# Side-chain recognition between a minibinder and a Pseudomonas short-chain dehydrogenase

The starting design was a 69-residue minibinder with two helices joined by a loop, lying against a largely helical sequence from a Pseudomonas short-chain dehydrogenase.

Target sequence: MADRRLVALQAQASEGVLYVDTAAPAEHIYDVAERRLNALEDLLRVLEVHDVGDVLVHETSRLASALVPLVGEARQLYGLAREKALVAGR

Starting binder: MNFSFSESEEELLERLKEKLKKIIKKLLKILRIARRVLEKPPYSSEVVKFPERYLKIVAEILKEPKEEQ

This is the structural model for those sequences.
Amino acid sequence: MADRRLVALQAQASEGVLYVDTAAPAEHIYDVAERRLNALEDLLRVLEVHDVGDVLVHETSRLASALVPLVGEARQLYGLAREKALVAGR
Amino acid sequence: MNFSFSESEEELLERLKEKLKKIIKKLLKILRIARRVLEKPPYSSEVVKFPERYLKIVAEILKEPKEEQ
Repeated sequence: MADRRLVALQAQASEGVLYVDTAAPAEHIYDVAERRLNALEDLLRVLEVHDVGDVLVHETSRLASALVPLVGEARQLYGLAREKALVAGR
Repeated sequence: MNFSFSESEEELLERLKEKLKKIIKKLLKILRIARRVLEKPPYSSEVVKFPERYLKIVAEILKEPKEEQ
């Protein structure tokens, strides 16, 4: 029997619609976390090239609504992967 | 489970942690700039609520327990 634990993804407000399977292999979890971090890095690099002053302020706020959940998910996935690696490494 | 994972995987996790920290700091900087701009005329108090909301969410992410600090 798989000892399955579903953990709700953060930054999905309090709804808890999306979950991560804590029984998933750690390698799969940090692959997903890394993909999110790479996408965030690319998007933030694009924002740095553009002036975030008054001209782009509304677009920056709209982009932040997508970026902040991605950051929260990446942090949560990183934390899960680290915990699984520490347990496995004991 | 056994101790078959290598230090290279620990190095990967440390690299991801550092990348995550840099991304969060950059996002906070951008959100603070947006708040600073939006809180002044001609923008309304309703518009500034967007960066303020996300600053709160990021702050909660940063407050999660960790051993590196």

The binder's first helix laid Leu13, Leu16, Leu20, Ile23 and Leu27 along a nonpolar strip running from the target's Tyr30 and Tyr78 past Leu37 to Leu44 and Val71. Alongside, binder Arg15, Lys19 and Lys26 formed salt bridges with target Glu34, Glu41 and Glu48. The second helix covered the target from Ala64 to Arg75.

All structures and binding outcomes here were computed, and none came from an assay. Each mutant was built on and compared with the parent sequence, meaning the best design up to that point. Mutations always refer to the binder.

## Ala34 to Trp, Tyr43 to Arg and Pro51 to Asn

Predicted binding strength for this mutant was lower than for the parent sequence. The original residues had only grazed target Val57, His58 and Ser61, respectively, and the mutant could not be placed with confidence. Tryptophan may have crowded the interface, or losing proline may have loosened the loop, but the effects were not separable.

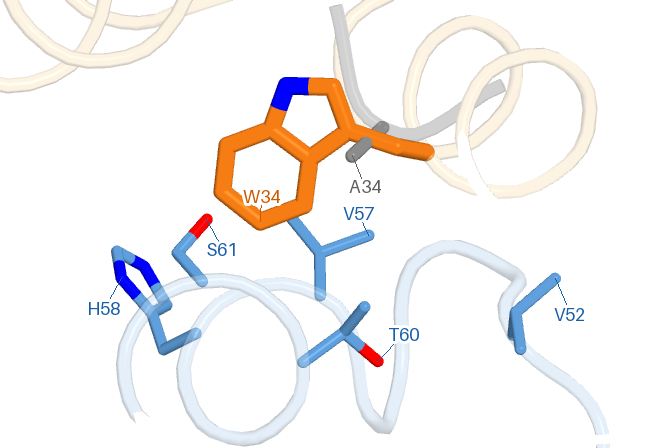
Ala34 to Trp overlaid on the parent's pose near target Val57, His58 and Ser61, with the old side chain gray, the new one orange and target residues blue. The close-ups each come from a single predicted structure, whose polar contacts are dashed; a bond that most other predictions lack is treated as absent in the text.

## Phe5 to Met, Ile23 to Thr and Leu27 to Asn

Judged against the parent sequence, these mutations diminished predicted binding, and no reliable complex emerged. Phe5 had made no lasting contact, but Ile23 had rested against target Leu37, Leu40, Glu41 and Leu44, and Leu27 against Leu67, Val68 and Val71. Polar groups are costly to bury without hydrogen-bond partners, which plausibly contributed.

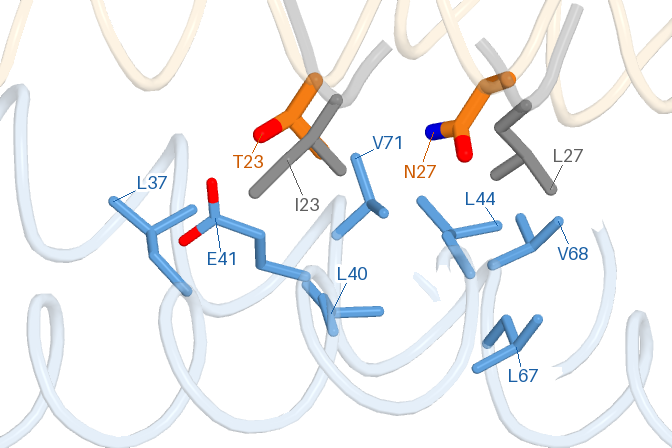
Ile23 to Thr and Leu27 to Asn overlaid on the parent's pose, among target Leu37, Leu44, Leu67 and Val71.

## Glu10 to Leu, Lys17 to Gln and Leu20 to Ala

By the model's reckoning, this mutant was a weaker binder than the parent sequence, and its position on the target was uncertain. Glu10 had no steady partner, Lys17 had leaned on target Tyr78, and Leu20 on Leu37 and Arg75. Alanine could have left a cavity, although it was not tested alone.

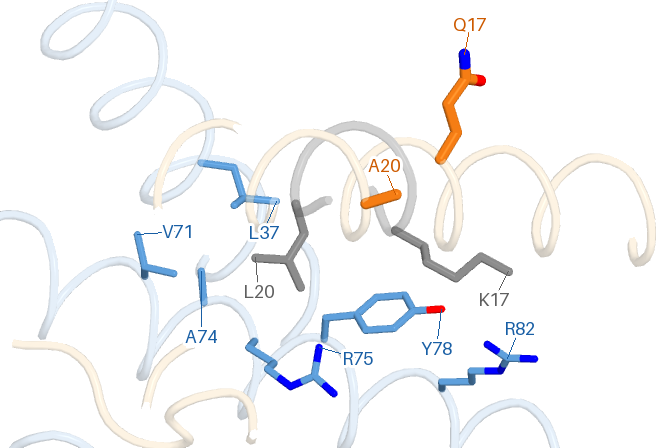
Leu20 to Ala and Lys17 to Gln overlaid on the parent's pose, near target Leu37, Arg75 and Tyr78.

## Val37 to Gly, Phe50 to Leu and Tyr54 to Leu

This mutant's modelled grip on the target was looser than before, with no dependable binding geometry. Val37 had touched target Val57, Phe50 had brushed Ser61, and Tyr54 had covered Ala64, Ser65 and Val68. Every replacement was smaller, and glycine also tends to destabilize helices, so lost packing or a less stable fold could have been responsible.

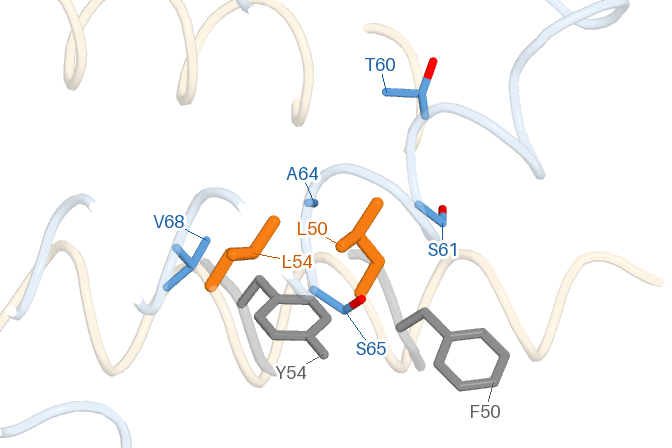
Phe50 to Leu and Tyr54 to Leu overlaid on the parent's pose, near target Ser61, Ala64, Ser65 and Val68.

## Val37 to Lys

This mutation was predicted to make the binder far more potent at binding the target. Lysine kept valine's contact with target Val57 and also reached Gly53 in a target loop. Its long hydrocarbon stem probably suited this edge site, packing while leaving the charge exposed to water.

Elsewhere, binder Leu20 gained target Tyr78, Ala34 gained Leu56, and Leu27 exchanged Val68 for Leu44, while Glu9 lost its hydrogen bond to Tyr30. Some of the benefit may thus have come from resettling along the helix. The mutant became the parent sequence.

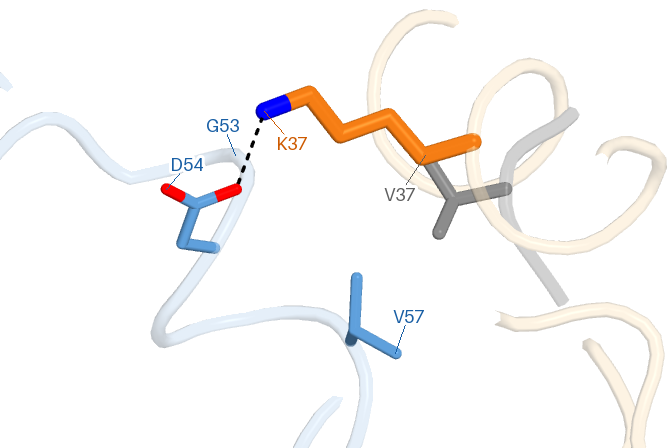
Val37 to Lys beside target Gly53, Asp54 and Val57.

## Leu27 to Phe

Computed binding strength was about level with that of the parent sequence. The ring retained leucine's contacts with target Leu44 and Leu67 and added Val68 and Val71. However, binder Val58 lost target Val68, and Lys19 switched its salt bridge from Glu41 to Glu34. The site apparently accepted more bulk without net benefit, and leucine stayed.

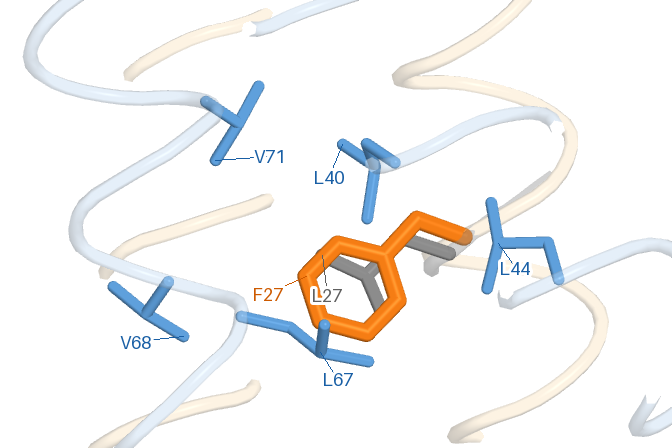
Leu27 to Phe among target Leu40, Leu44, Leu67, Val68 and Val71.

## Leu13 to Ile, Lys21 to Leu and Lys26 to Leu

Compared with the parent sequence, this combination sharply diminished predicted binding and gave no trustworthy pose. Leu13 had sat against target Tyr30, Tyr78 and Arg82, whereas Lys21 had no regular partner. Lys26 had lain across target Leu44 and paired with Glu48. Leucine cannot form that salt bridge, making its loss a plausible but unproven cause.

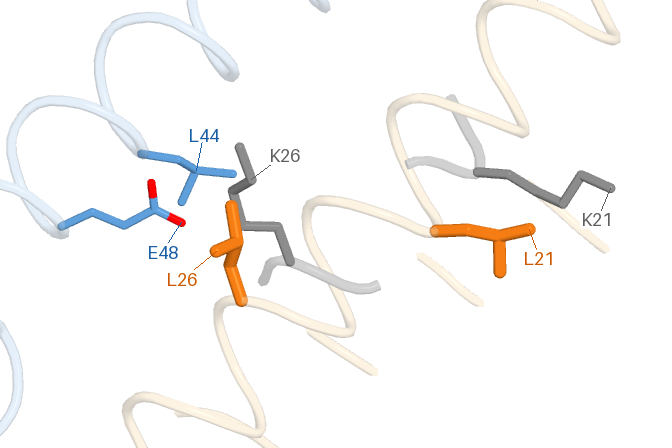
Lys26 to Leu and Lys21 to Leu overlaid on the parent's pose, with target Leu44 and Glu48.

## Glu9 to Pro, Ile23 to Val and Lys25 to Arg

The model rated this mutant about as good a binder as the parent sequence, which was retained. Valine preserved isoleucine's contacts with target Leu37, Leu40 and Glu41. Position 9 still only skimmed target Tyr30, and position 25 remained unengaged. A slightly smaller nonpolar side chain therefore seemed acceptable at position 23.

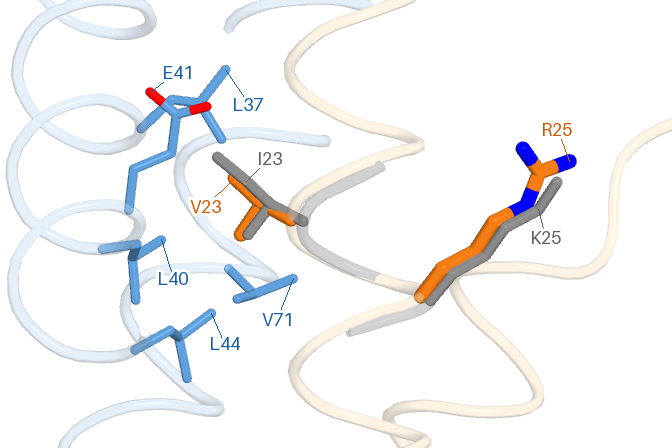
Ile23 to Val and Lys25 to Arg, with target Leu37, Leu40, Glu41 and Leu44.

## Glu67 to His

The predicted grip was essentially no tighter or looser than before. Neither residue, late in the second helix, made sustained contact with the target, which probably explains the indifference. Glutamate was kept.

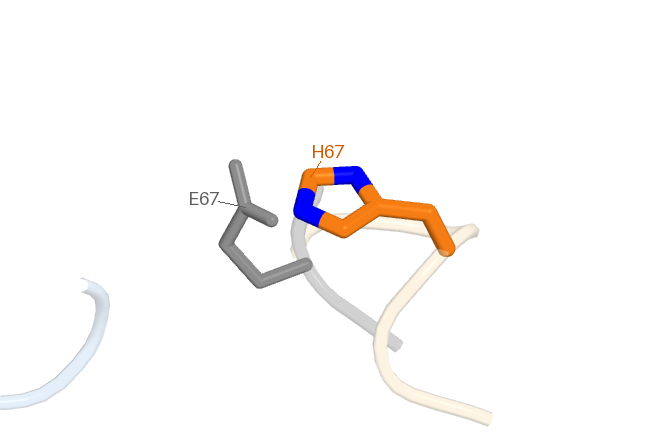
Glu67 to His, with the parent overlaid on the mutant's pose and no target residue close enough to draw.

## Phe3 to Leu, Glu10 to Lys and Leu31 to Lys

These mutations were expected to leave the binder far less potent than the parent sequence, and its placement was unresolved. Phe3 and Glu10 had no persistent partners, and Leu31 had only brushed target Thr60 and Ala64. Such sparse contacts did not explain the loss, though a partly buried charge at position 31 was one possibility.

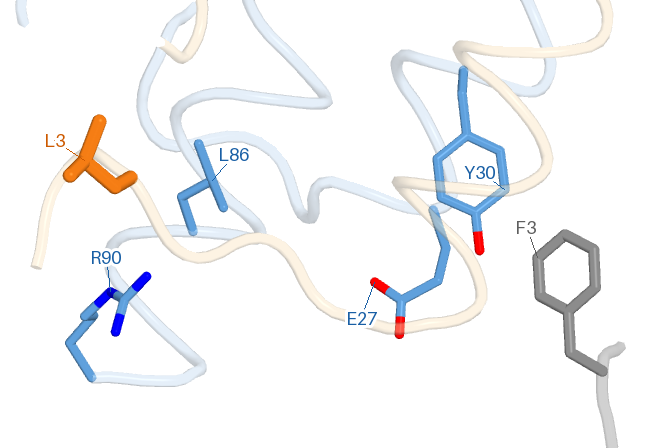
Phe3 to Leu overlaid on the parent's pose, near target Glu27, Tyr30, Leu86 and Arg90.

## Phe3 to Asn, Lys19 to Arg and Lys37 to Arg

Predicted binding strength stayed close to that of the parent sequence, and the mutations were not adopted. Arg19 kept lysine's contacts with target Leu37, Asn38 and Glu41 and added a salt bridge to Glu34. Arg37 kept the packing against target Gly53 and Val57, adding a hydrogen bond to the Gly53 backbone and a salt bridge to Asp54. The formerly unengaged position 3 just reached target Ala88. Exposed ion pairs compete with water, which may be why the additions brought no net gain.

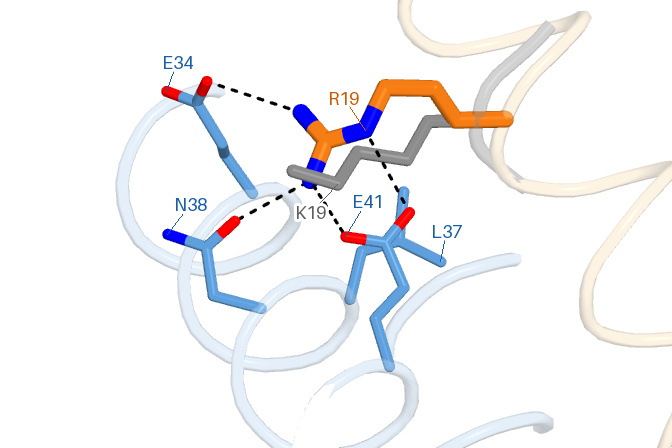
Lys19 to Arg beside target Glu34, Leu37, Asn38 and Glu41.

## Ile61 to Glu

Relative to the parent sequence, this mutation reduced modelled binding. Isoleucine had nestled against target Val71 and Arg75. Glutamate instead formed a salt bridge with Arg75, and the binder shifted, with Leu38 and Tyr43 losing target Val57. Nonpolar cover seemed to be worth more here than a complementary charge.

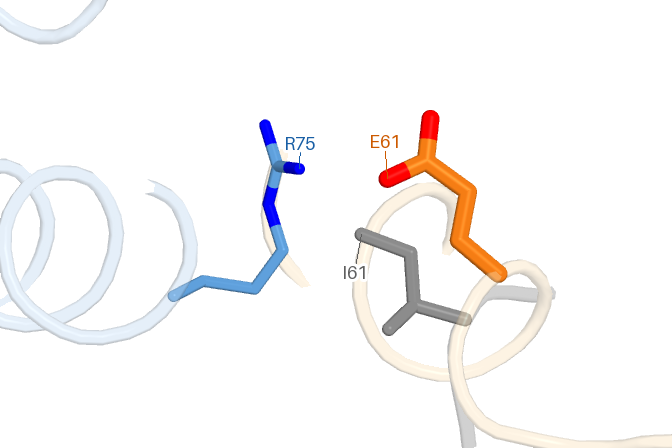
Ile61 to Glu beside target Arg75, with the parent overlaid on the mutant's pose.

## Leu12 to Ala, Lys19 to Ala and Lys26 to Leu

In the model's estimation, this mutant bound much more weakly than the parent sequence, and no convincing arrangement was found. Leu12 had covered target Tyr30, Lys19 had bonded to Asn38 and Glu41, and Lys26 had paired with Glu48. Removing both charges from opposite an acidic helix probably hurt. Lys26 to Leu had now appeared in two large losses, though never alone.

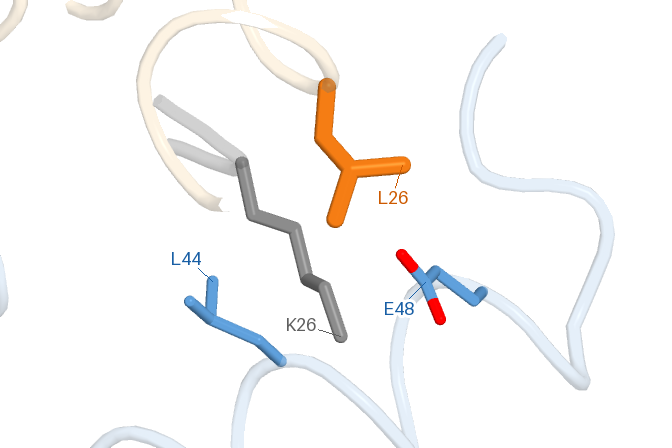
Lys26 to Leu overlaid on the parent's pose, beside target Leu44 and Glu48.

## Lys17 to His

The computed grip on the target was looser than before. Histidine touched target Tyr78 as lysine had, but binder Leu20 lost that tyrosine, and Lys26 and Leu27 lost target Leu44, despite gains elsewhere. The rigid ring may have disturbed neighboring packing, although the local contact offered no clear explanation.

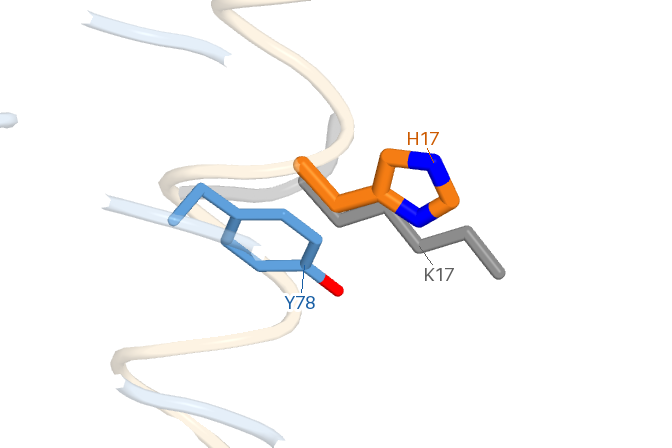
Lys17 to His beside target Tyr78.

## Glu64 to Met

This mutation was predicted to leave the binder about as potent as the parent sequence. Glutamate had only fleetingly met target Arg75 in the parent, whereas methionine settled against Tyr78. A weak polar contact was apparently traded for a nonpolar one of similar value, and glutamate remained.

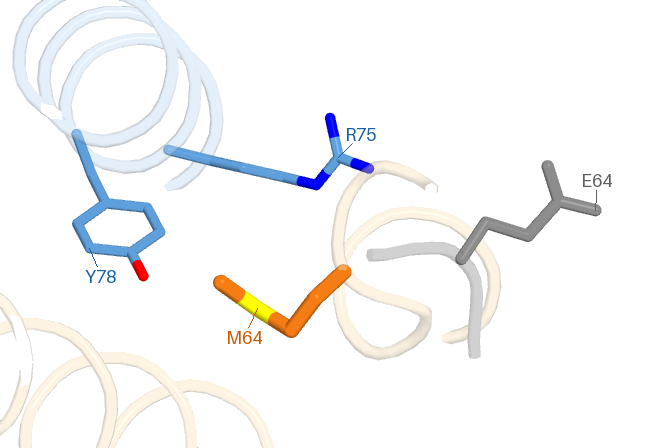
Glu64 to Met near target Arg75 and Tyr78, with the parent overlaid on the mutant's pose.

## Leu20 to Lys

Predicted binding strength fell far below that of the parent sequence, and the mutant had no well-defined pose. Leucine had filled the space among target Leu37, Ala74, Arg75 and Tyr78. Lysine would presumably have buried a positive charge there, close to an arginine. As a lone mutation, it gave direct evidence of this position's importance.

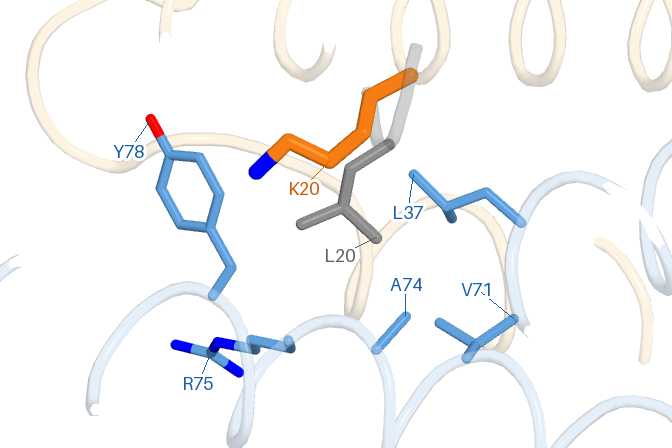
Leu20 to Lys among target Leu37, Ala74, Arg75 and Tyr78.

## Leu20 to Phe, Lys37 to Gln and Val48 to Ser

Set against the parent sequence, these mutations greatly diminished predicted binding. Phe20 kept target Leu37 and Arg75 and gained Val71, but lost Ala74 and Tyr78. Gln37 retained target Gly53 without Val57, and Ser48 gave up valine's contact with His58. Packing thinned at separate sites, so no single mutation could be blamed.

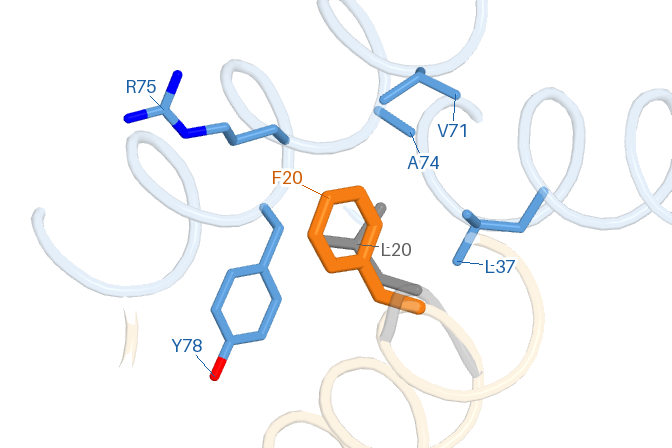
Leu20 to Phe among target Leu37, Val71, Ala74, Arg75 and Tyr78.

## Leu16 to Lys, Tyr43 to Ile and Tyr54 to Leu

By the model's reckoning, this mutant was a far weaker binder than the parent sequence, and it sat differently on the target. Leu16 had been enclosed by target Tyr30, Ala33, Glu34, Leu37 and Tyr78, but Lys16 lay by distant Val57. Ile43 lost tyrosine's hold on target Val57, and Leu54 left Ala64, Ser65 and Val68, merely grazing Val71. A charge in the nonpolar strip may have driven the rearrangement, though the other mutations could have contributed.

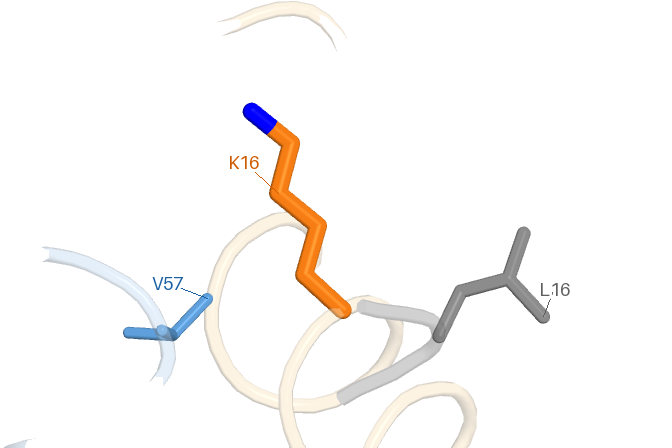
Leu16 to Lys with target Val57, the parent being overlaid on the mutant's pose.

## Leu13 to Ile, Tyr54 to Asn and Pro65 to Val

This mutant's predicted grip was far tighter than before, and it became the parent sequence. Ile13 preserved leucine's contacts with target Tyr30, Tyr78 and Arg82, suggesting that isoleucine alone had not caused the earlier loss. Asn54 gave up target Ala64 but kept Val68 and formed a hydrogen bond to Ser65. Val65 packed against target Arg75, which proline had hardly reached.

Binder Ile23 also regained target Leu44, and Leu27 added Ala64 and Val68, although Leu16 lost Leu37. The new hydrogen bond, closer packing and removal of a proline from the helix could each have helped, but none was isolated.

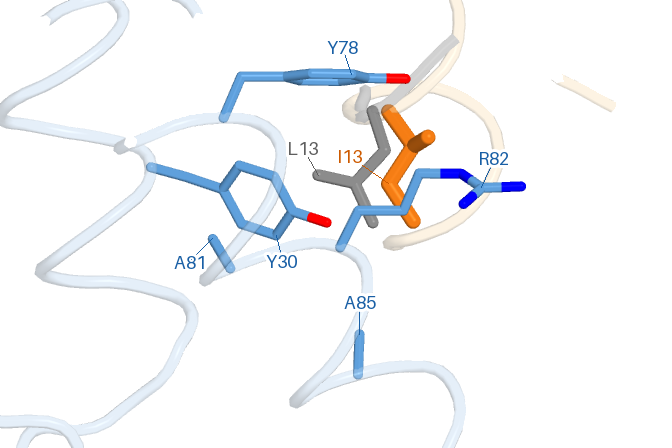
Leu13 to Ile among target Tyr30, Tyr78, Ala81, Arg82 and Ala85.

## What the target wants from a binder

The best design carried Leu13 to Ile, Val37 to Lys, Tyr54 to Asn and Pro65 to Val. It was predicted to bind far better than the starting design, through a confidently modelled interface.

Final binder: MNFSFSESEEELIERLKEKLKKIIKKLLKILRIARRKLEKPPYSSEVVKFPERNLKIVAEILKEVKEEQ

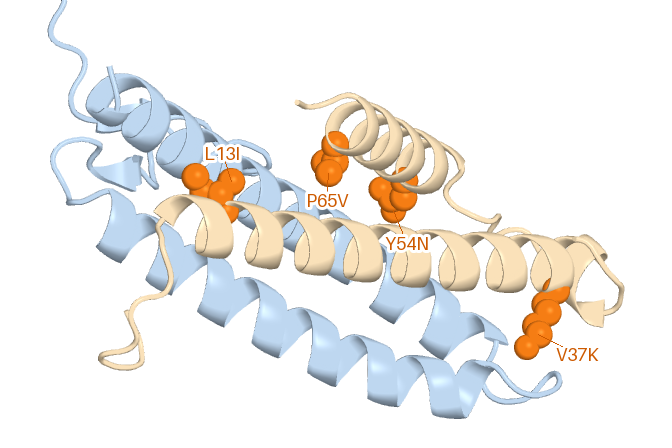
The final complex, with the target pale blue, the binder pale orange and side chains that differ from the start as orange spheres.

The predictions favored nonpolar side chains at binder positions 13, 16, 20, 23 and 27, covering the target from Tyr30 and Tyr78 to Leu44 and Val68. Leucine was the best-supported choice at position 20, while valine at 23 and phenylalanine at 27 were tolerated. On the second helix, Ile57, Val58, Ile61 and Val65 extended the cover over target Val68 and Arg75.

Around this core, the predictions favored long basic side chains: Arg15, Lys19 and Lys26 opposite target Glu34, Glu41 and Glu48, and Lys17 against Tyr78. Lysine at position 37 gave the only gain traced to a single mutation, and in the final design it hydrogen-bonded to the target backbone at Asp51 and Gly53 while touching Val57. The small, polar Asn54 appeared to suit target Ser65.

The clearest things to avoid were lysine at position 20, glutamate at 61 and histidine at 17. Combined mutations also argued, less directly, against polar or charged residues at 16, 23 and 27 and against removing the charges at 19 and 26. Extra salt bridges brought no predicted advantage, and the design fared worse when one came at the expense of nonpolar packing.